A phenylalanine sits on a strand of ketohydroxyglutarate aldolase from the Terrabacteria group, with an arginine and a leucine close by. It marks the site for the 72-residue minibinder followed here. All structures and binding effects below are computed, and only experiments could confirm them.

Target sequence: MEDIGVIVTVDDAYLTRIAEVSAALRANGMHIDQALDDIGVITGSIAGTDSRSLANVEGVKAVEPERSFQLPPSDSPIQ

Starting binder: SEFLFLLNLNFPNGATAPALLKMDRKNPSRVTIGLLKKGVDRRGVTDDDIIAEALRRAAEIRKIVEKILANQ

Backbone model:
């Protein structure tokens, strides 16, 4: 079982209740790294097999996986 | 431990899109990008287009971060 990074967008109607949304996300297996209350974004990780359950949490508008990249070296020529 | 940036990306056709950028403090070449579903009119801009632009911006931000870290 592999954990994936996720970004959760909170429905605008629930921004004043983001603590309740966060508690429900944790109950569904999300490990929360940061909650950005003013823009309604919660970041963290979850077992990949459980990520779809987060979309069912009341007040969740969207769940997006994070994607990791390696930037080229700083002195690389510009194409 | 990571740097966190909220990006507002602009495209030549007038579209805008938000993205979240995480940059590893120990290795600023290692980045993580998350798309935010709070964007405005995307006008045909795809998720791949947004990621590509976010990566271009991340390379510029990395230059600033590396300068700050070198001066500590």
């Amino acid at each position: 079982m592999e954990d994936i990074g996720v970004i959760v967008t909170v429905d605008d109607a629930y921004l004043t209740r983001i603590a309740e949304v966060s508690a429900a996300l944790r109950a569904n297996g999300m490990h929360i790294d940061q909650a950005l209350d003013d823009i309604g974004v919660i970041t963290g990780s979850i077992a990949g097999t459980d990520s779809r359950s987060l979309a069912n949490v009341e007040g969740v508008k969207a769940v997006e996986p994070e994607r990791s990249f390696q930037l080229p070296p700083s002195d690389s020529p510009i194409q | 431990s990571e740097f966190l940036f909220l990006l507002n990306l602009n495209f030549p056709n007038g579209a805008t899109a938000p993205a979240l950028l995480k940059m590893d403090r120990k290795n600023p070449s290692r980045v993580t990008i998350g798309l935010l579903k709070k964007g405005v009119d995307r006008r045909g801009v795809t998720d791949d287009d947004i990621i590509a632009e976010a990566l271009r911006r991340a390379a510029e931000i990395r230059k600033i971060v590396e300068k700050i870290l070198a001066n500590q």

The binder's third strand pairs with the target backbone at Arg67 and Phe69, while its helix lies over those side chains. Each round changes the parent, meaning the best binder so far.

## Round 1: Two lysines and a glutamate

What does K22Q+K38Q+E66L do? Binder Lys22 and Lys38 form salt bridges with target Glu66 and Asp12, respectively, while the binder's own Glu66 grazes target Ser74.

The variant is predicted to bind more weakly. Gln22 hydrogen-bonds to target Glu66, but Gln38 gives up the lysine's contacts with target Thr9, Val10 and Asp12. Lost charge pairing may contribute, though no change is isolated.

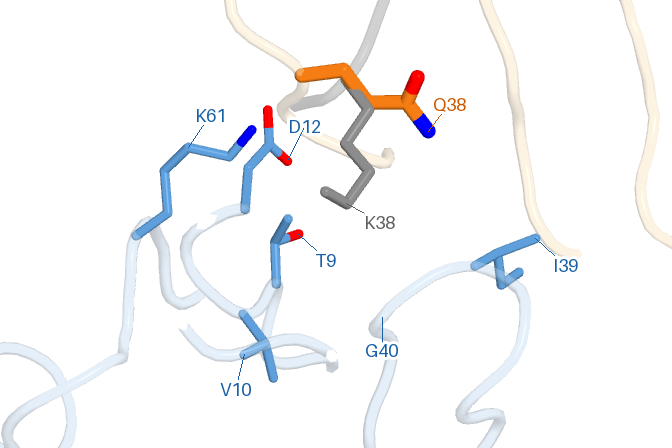
K38Q, with the old side chain gray and the new one orange, near target Thr9, Asp12 and Lys61 in blue. In every panel, a dashed line is a polar contact in that particular model; the discussion ignores those that don't recur across predictions.

## Round 2: Asparagine at 22

How does K22N fare alone? Besides its salt bridge, binder Lys22 rests against target Thr43.

Predicted binding is about the same, so the parent stays. Asn22 only brushes target Gln34, but binder Glu2 and Thr32 gain hydrogen bonds to target Gln34 and Glu66, which may offset the losses.

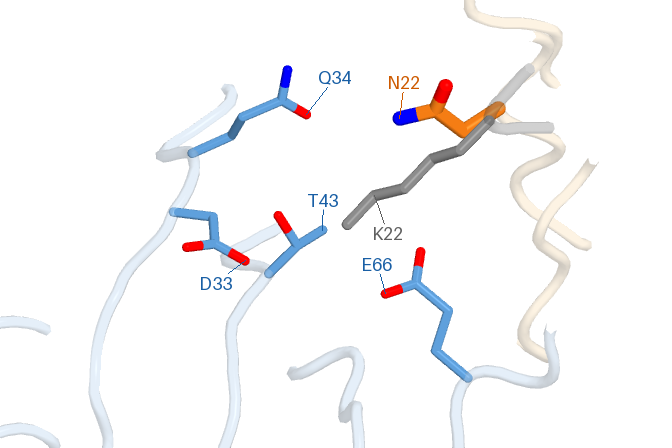
K22N near target Gln34, Thr43 and Glu66.

## Round 3: Asparagine at 31

What happens with V31N? Binder Val31 pairs its backbone with target Phe69 and nestles against that ring and target Leu71.

This variant is predicted to bind far more weakly, and it cannot be placed reliably on the target. A polar amide probably suits these greasy neighbors poorly, since burying it costs hydrogen bonds to water.

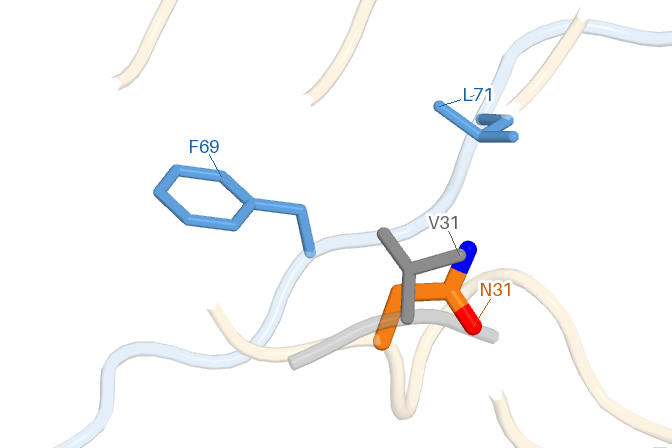
V31N laid onto the parent's pose, beside target Phe69 and Leu71.

## Round 4: Serine at 33

What about I33S, further along the strand? Binder Ile33 makes a backbone hydrogen bond with target Arg67 and leans on target Phe69.

Binding is predicted to weaken. Ser33 keeps the backbone bond but loses the ring, suggesting that strand pairing needs nonpolar packing alongside it.

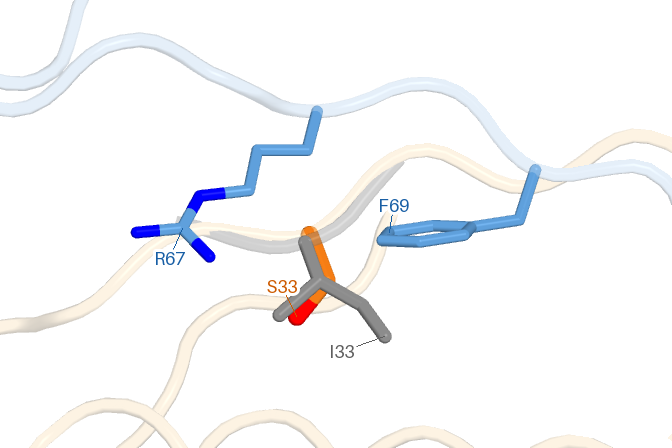
I33S beside target Arg67 and Phe69.

## Round 5: Second strand and helix

How does K22R+A58E+E66V compare? Binder Lys22 pairs with target Glu66, binder Ala58 sits against target Leu71, and binder Glu66 skims target Ser74.

The combination is predicted to bind much more weakly. Arg22 retains the salt bridge, Glu58 still meets Leu71, and Val66 has no stable contact. A charge pressed against leucine is a plausible cost, but the other changes could share the blame.

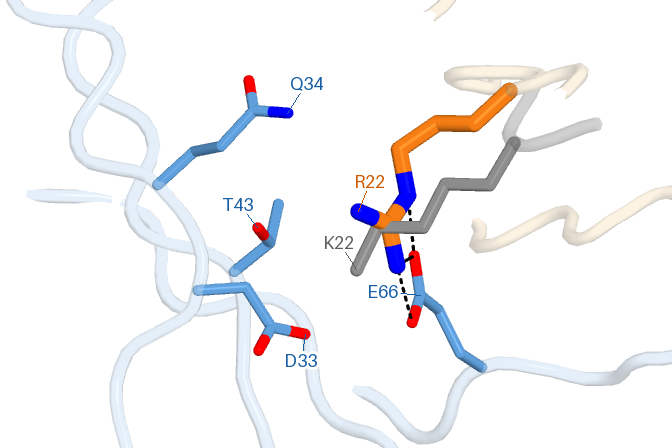
K22R near target Asp33, Thr43 and Glu66.

## Round 6: Third strand and helix

What comes of R30K+I33P+A58S? Binder Arg30 lightly touches target Phe69 and Gln70, while binder Ile33 pairs with target Arg67 and binder Ala58 meets target Leu71.

Predicted binding falls sharply, and no dependable bound arrangement emerges. Proline lacks the backbone NH used in strand pairing, making it a likely but unproven cause.

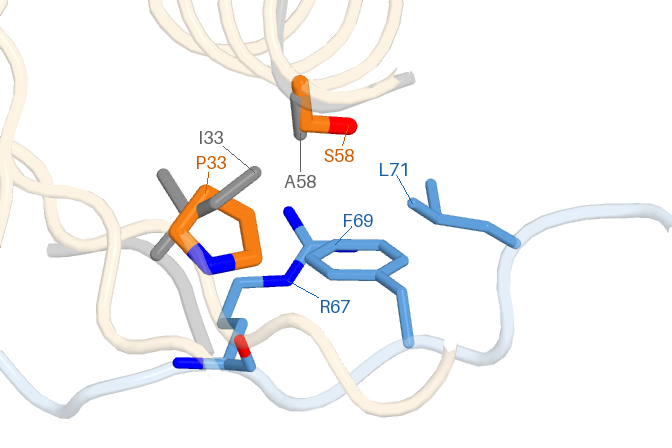
I33P+A58S laid onto the parent's pose, with target Arg67, Phe69 and Leu71.

## Round 7: Aspartate at 37

What does the charge reversal K37D do? Binder Lys37 lies against target Ala62, forms a salt bridge with target Glu64 and bonds through its backbone to target Lys61.

The prediction is essentially unchanged, and the parent is kept. Asp37 makes no lasting contact, but binder Lys38 switches from target Asp12 to Glu64, perhaps covering for it.

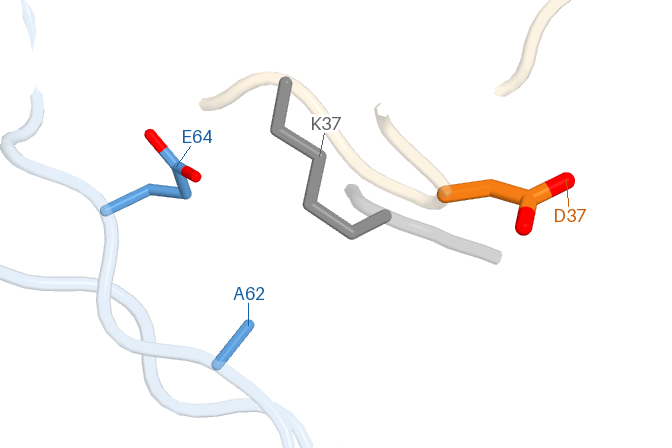
K37D near target Ala62 and Glu64.

## Round 8: First strand and loop

Where does E2H+N8F+K38R land? Binder Glu2 and Asn8 have no regular target partners, whereas Lys38 engages target Thr9, Val10 and Asp12.

It is predicted to bind more tightly and becomes the parent. Arg38 keeps those contacts and adds hydrogen bonds to the backbone of target Ile39 and Gly40. His2 grazes target Asp33 and Gln34, Phe8 finds no steady partner, and binder Lys22 gains a salt bridge with target Asp33. Arginine's extra hydrogen-bond donors may help, though this round cannot assign credit.

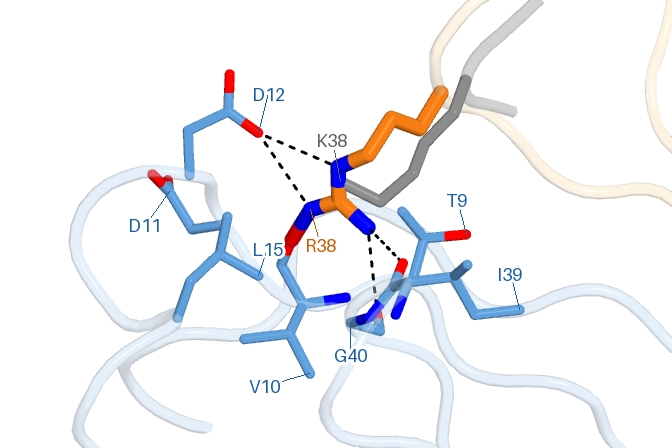
K38R among target Thr9, Val10, Asp12, Ile39 and Gly40.

## Round 9: Lysine at 38

What if R38K reverses just one of those changes? Binder Arg38 reaches target Thr9, Asp12 and the nearby backbone.

The lysine version is predicted to bind more weakly, so arginine stays. Lys38 holds the same partners except target Gly40. With charge unchanged, arginine's advantage probably lies in how its broad tip spans backbone oxygens.

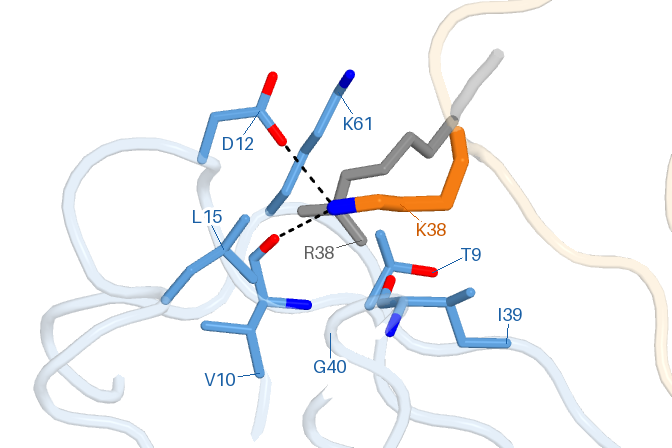
R38K among target Val10, Asp12, Ile39 and Gly40.

## Round 10: Loop and helix

How does S29T+R62G+K67R perform? Binder Ser29 pairs its backbone with target Leu71. Binder Arg62 lies along target Leu71 and Ser74 and bonds to the backbone of target Pro72, while binder Lys67 brushes target Ile78.

Weaker binding is predicted. Thr29 adds contacts with target Gln70 and Pro73, but Gly62 and Arg67 hold nothing steadily. Glycine may cost both packing and helix stability, outweighing those additions.

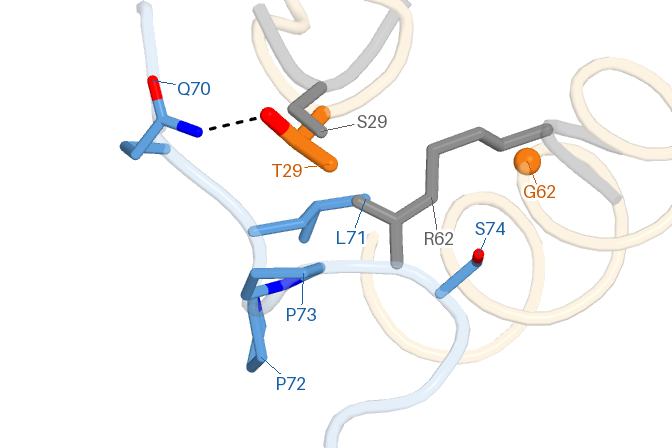
S29T+R62G along target Gln70 through Ser74.

## Round 11: Sheet and helix

What is the effect of L6W+R30T+L55I? Binder Leu6 contacts target Ile39, binder Arg30 skims target Phe69 and Gln70, and binder Leu55 rests on Phe69.

The trio is predicted to bind far more weakly. Trp6 spreads across target Leu36, Ile39, Val41 and Thr43, Thr30 bonds to target Gln70, and Ile55 adds target Leu71. However, binder Leu4 and Leu20 lose target Leu36, so the bulky tryptophan may be displacing its neighbors.

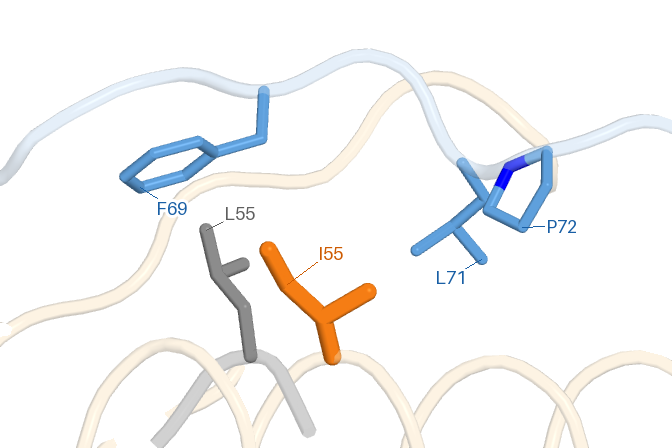
L55I beside target Phe69, Leu71 and Pro72.

## Round 12: Aspartate at 66

Does E66D shift the balance? In this parent, binder Glu66 lies against target Ile78.

Predicted binding holds level, and the change is not kept. Asp66 just reaches target Ser74, suggesting that the Ile78 contact is worth little.

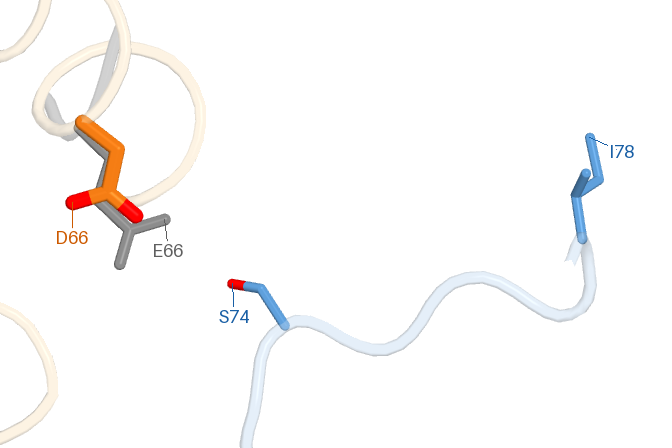
E66D near target Ser74 and Ile78.

## Round 13: Both ends of the chain

What follows from L4F+E66Q+I68Q? Binder Leu4 touches target Gln34 and Leu36, binder Glu66 meets target Ile78, and binder Ile68 has no consistent target contact.

This design is predicted to bind more weakly. Phe4 keeps only Gln34, Gln66 grazes target Ser74, and Gln68 remains unengaged. Lost leucine packing could matter, as could an effect of Gln68 on the binder's fold.

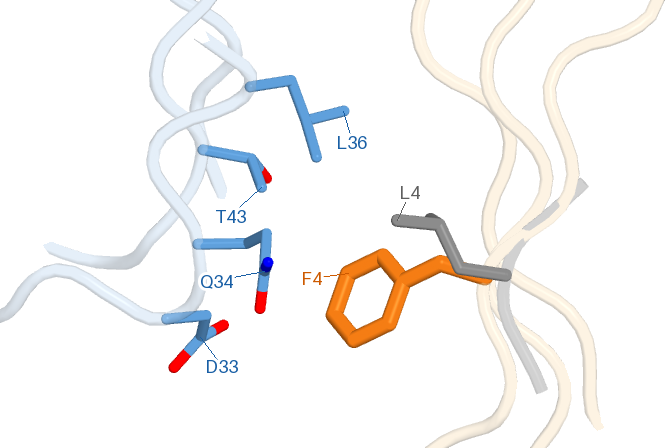
L4F near target Gln34 and Leu36.

## Round 14: Arginine at 22

How does K22R behave by itself? Binder Lys22 now bridges target Asp33 and Glu66, and both touches and hydrogen-bonds to target Thr43.

Modelled binding weakens. Arg22 preserves the salt bridges and hydrogen bond, but its packing moves to target Glu66, which binder Thr32 loses along with a hydrogen bond to target Ser68. The larger tip may crowd its neighbor.

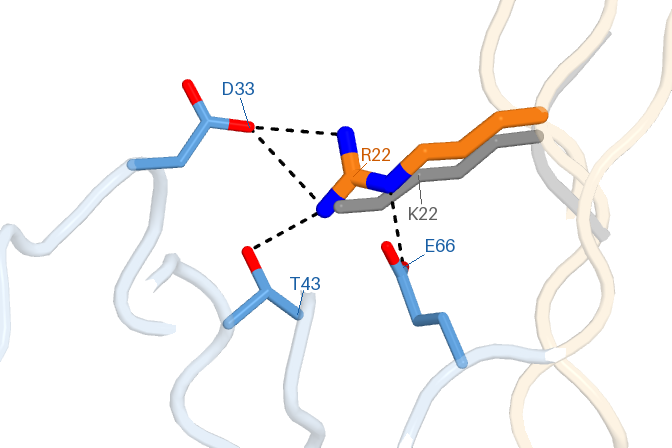
K22R among target Asp33, Thr43 and Glu66.

## Round 15: Loop, strand and helix

What does P28I+L35G+D48L bring? Binder Pro28 brushes target Leu71, binder Leu35 skims target Ile7 and Glu64, and binder Asp48 forms a salt bridge with target Arg67.

A large loss of binding is predicted. Ile28 and Gly35 keep their faint contacts, while Leu48 scarcely reaches Arg67. The broken salt bridge and a floppier backbone are both possible causes.

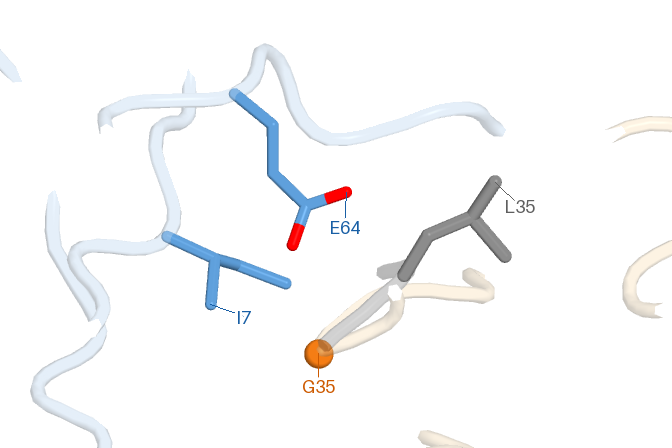
L35G near target Ile7 and Glu64.

## Round 16: Tyrosine at 37

How does the loop take K37Y? Binder Lys37 lies against target Ala62 and Glu64, and its backbone bonds to target Thr9 and Lys61.

The variant is predicted to bind much more weakly. Tyr37 retains only Glu64, binder Leu36 loses target Ile7, and binder Arg38 loses target Gly40. Since aspartate was tolerated in an earlier parent, a ring disturbing the loop is a likelier explanation than lost charge.

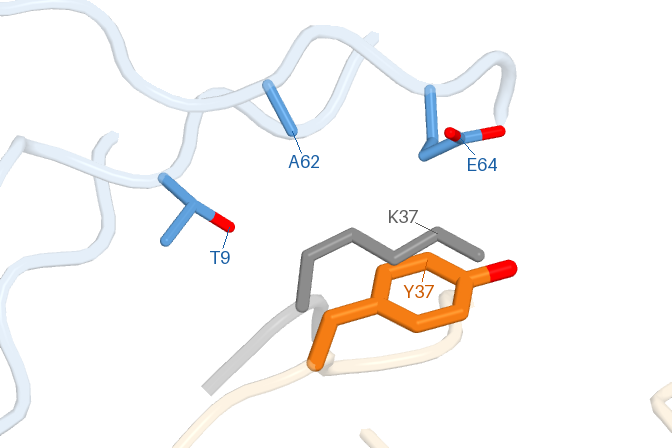
K37Y near target Thr9, Ala62 and Glu64.

## Round 17: Isoleucine at 36

What does L36I do next door? Binder Leu36 sits against target Ile7 and Val41.

It is predicted to bind more tightly and is carried forward as the parent. Ile36 keeps only Val41, while binder Lys37 regains its salt bridge with target Glu64. Branching nearer the backbone may settle the loop, though the contacts do not fully explain the gain.

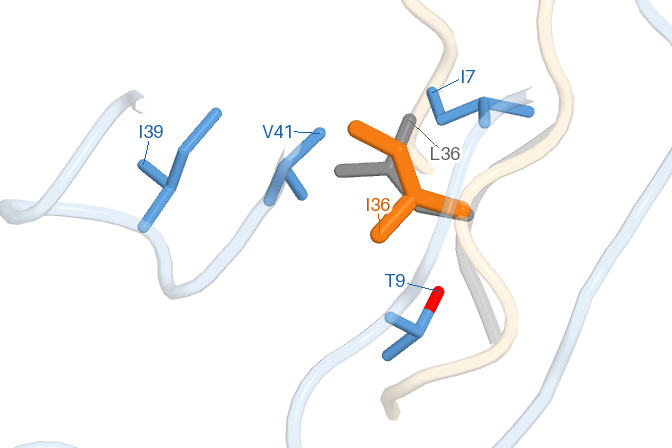
L36I near target Ile7 and Val41.

## Round 18: Proline at 37

And K37P? Binder Lys37 now contacts target Ala62 and Glu64, with a backbone bond to target Thr9.

Binding is predicted to be far weaker. Pro37 only grazes target Thr9, Lys61 and Ala62, losing the backbone bond and salt bridge. Its rigid ring probably imposes an unsuitable shape on the loop.

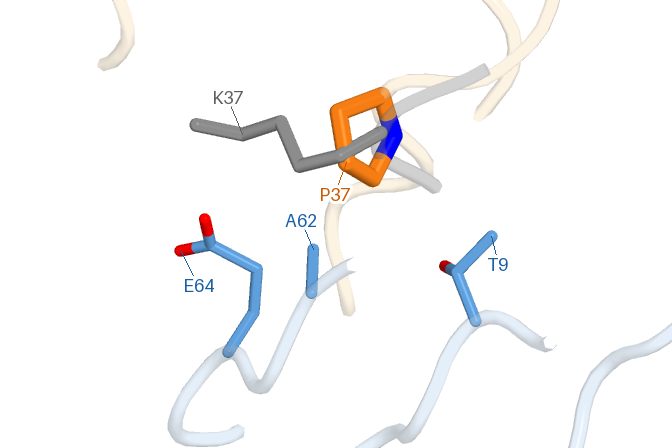
K37P near target Thr9, Ala62 and Glu64.

## What this target wants

The best design comes from round 17. It carries E2H+N8F+L36I+K38R and is predicted to bind far more tightly than the start.

Final binder: SHFLFLLFLNFPNGATAPALLKMDRKNPSRVTIGLIKRGVDRRGVTDDDIIAEALRRAAEIRKIVEKILANQ

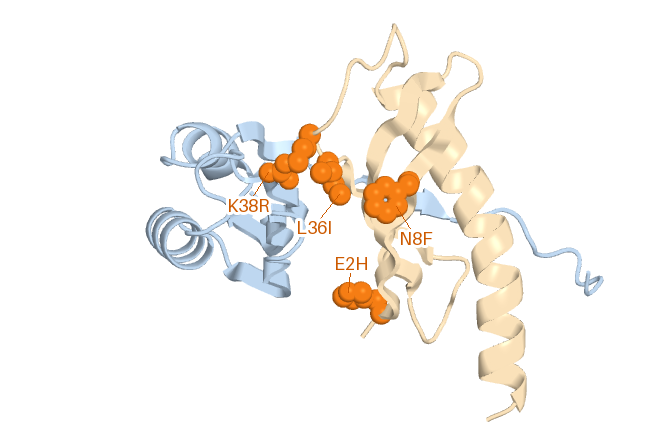
The final complex, with the target pale blue, the binder pale orange and side chains that differ from the start as orange spheres.

The predictions favor a paired binder strand with nonpolar Val31 and Ile33 against target Phe69. In the following loop, they prefer isoleucine at 36, beside target Val41, and arginine at 38, reaching target Asp12 and the nearby backbone. They also support keeping binder Asp48 opposite target Arg67, and Ala58 and Arg62 against target Leu71, although that evidence comes from combined changes.

Binder position 22 accepts lysine or asparagine, 37 accepts lysine or aspartate, and 66 takes either acid. The predictions argue against small polar residues at 31 and 33, arginine at 22, and tyrosine or proline at 37. Less certainly, they discourage proline or glycine in the pairing strand and large aromatics at 4 and 6, even when these touch more of the target.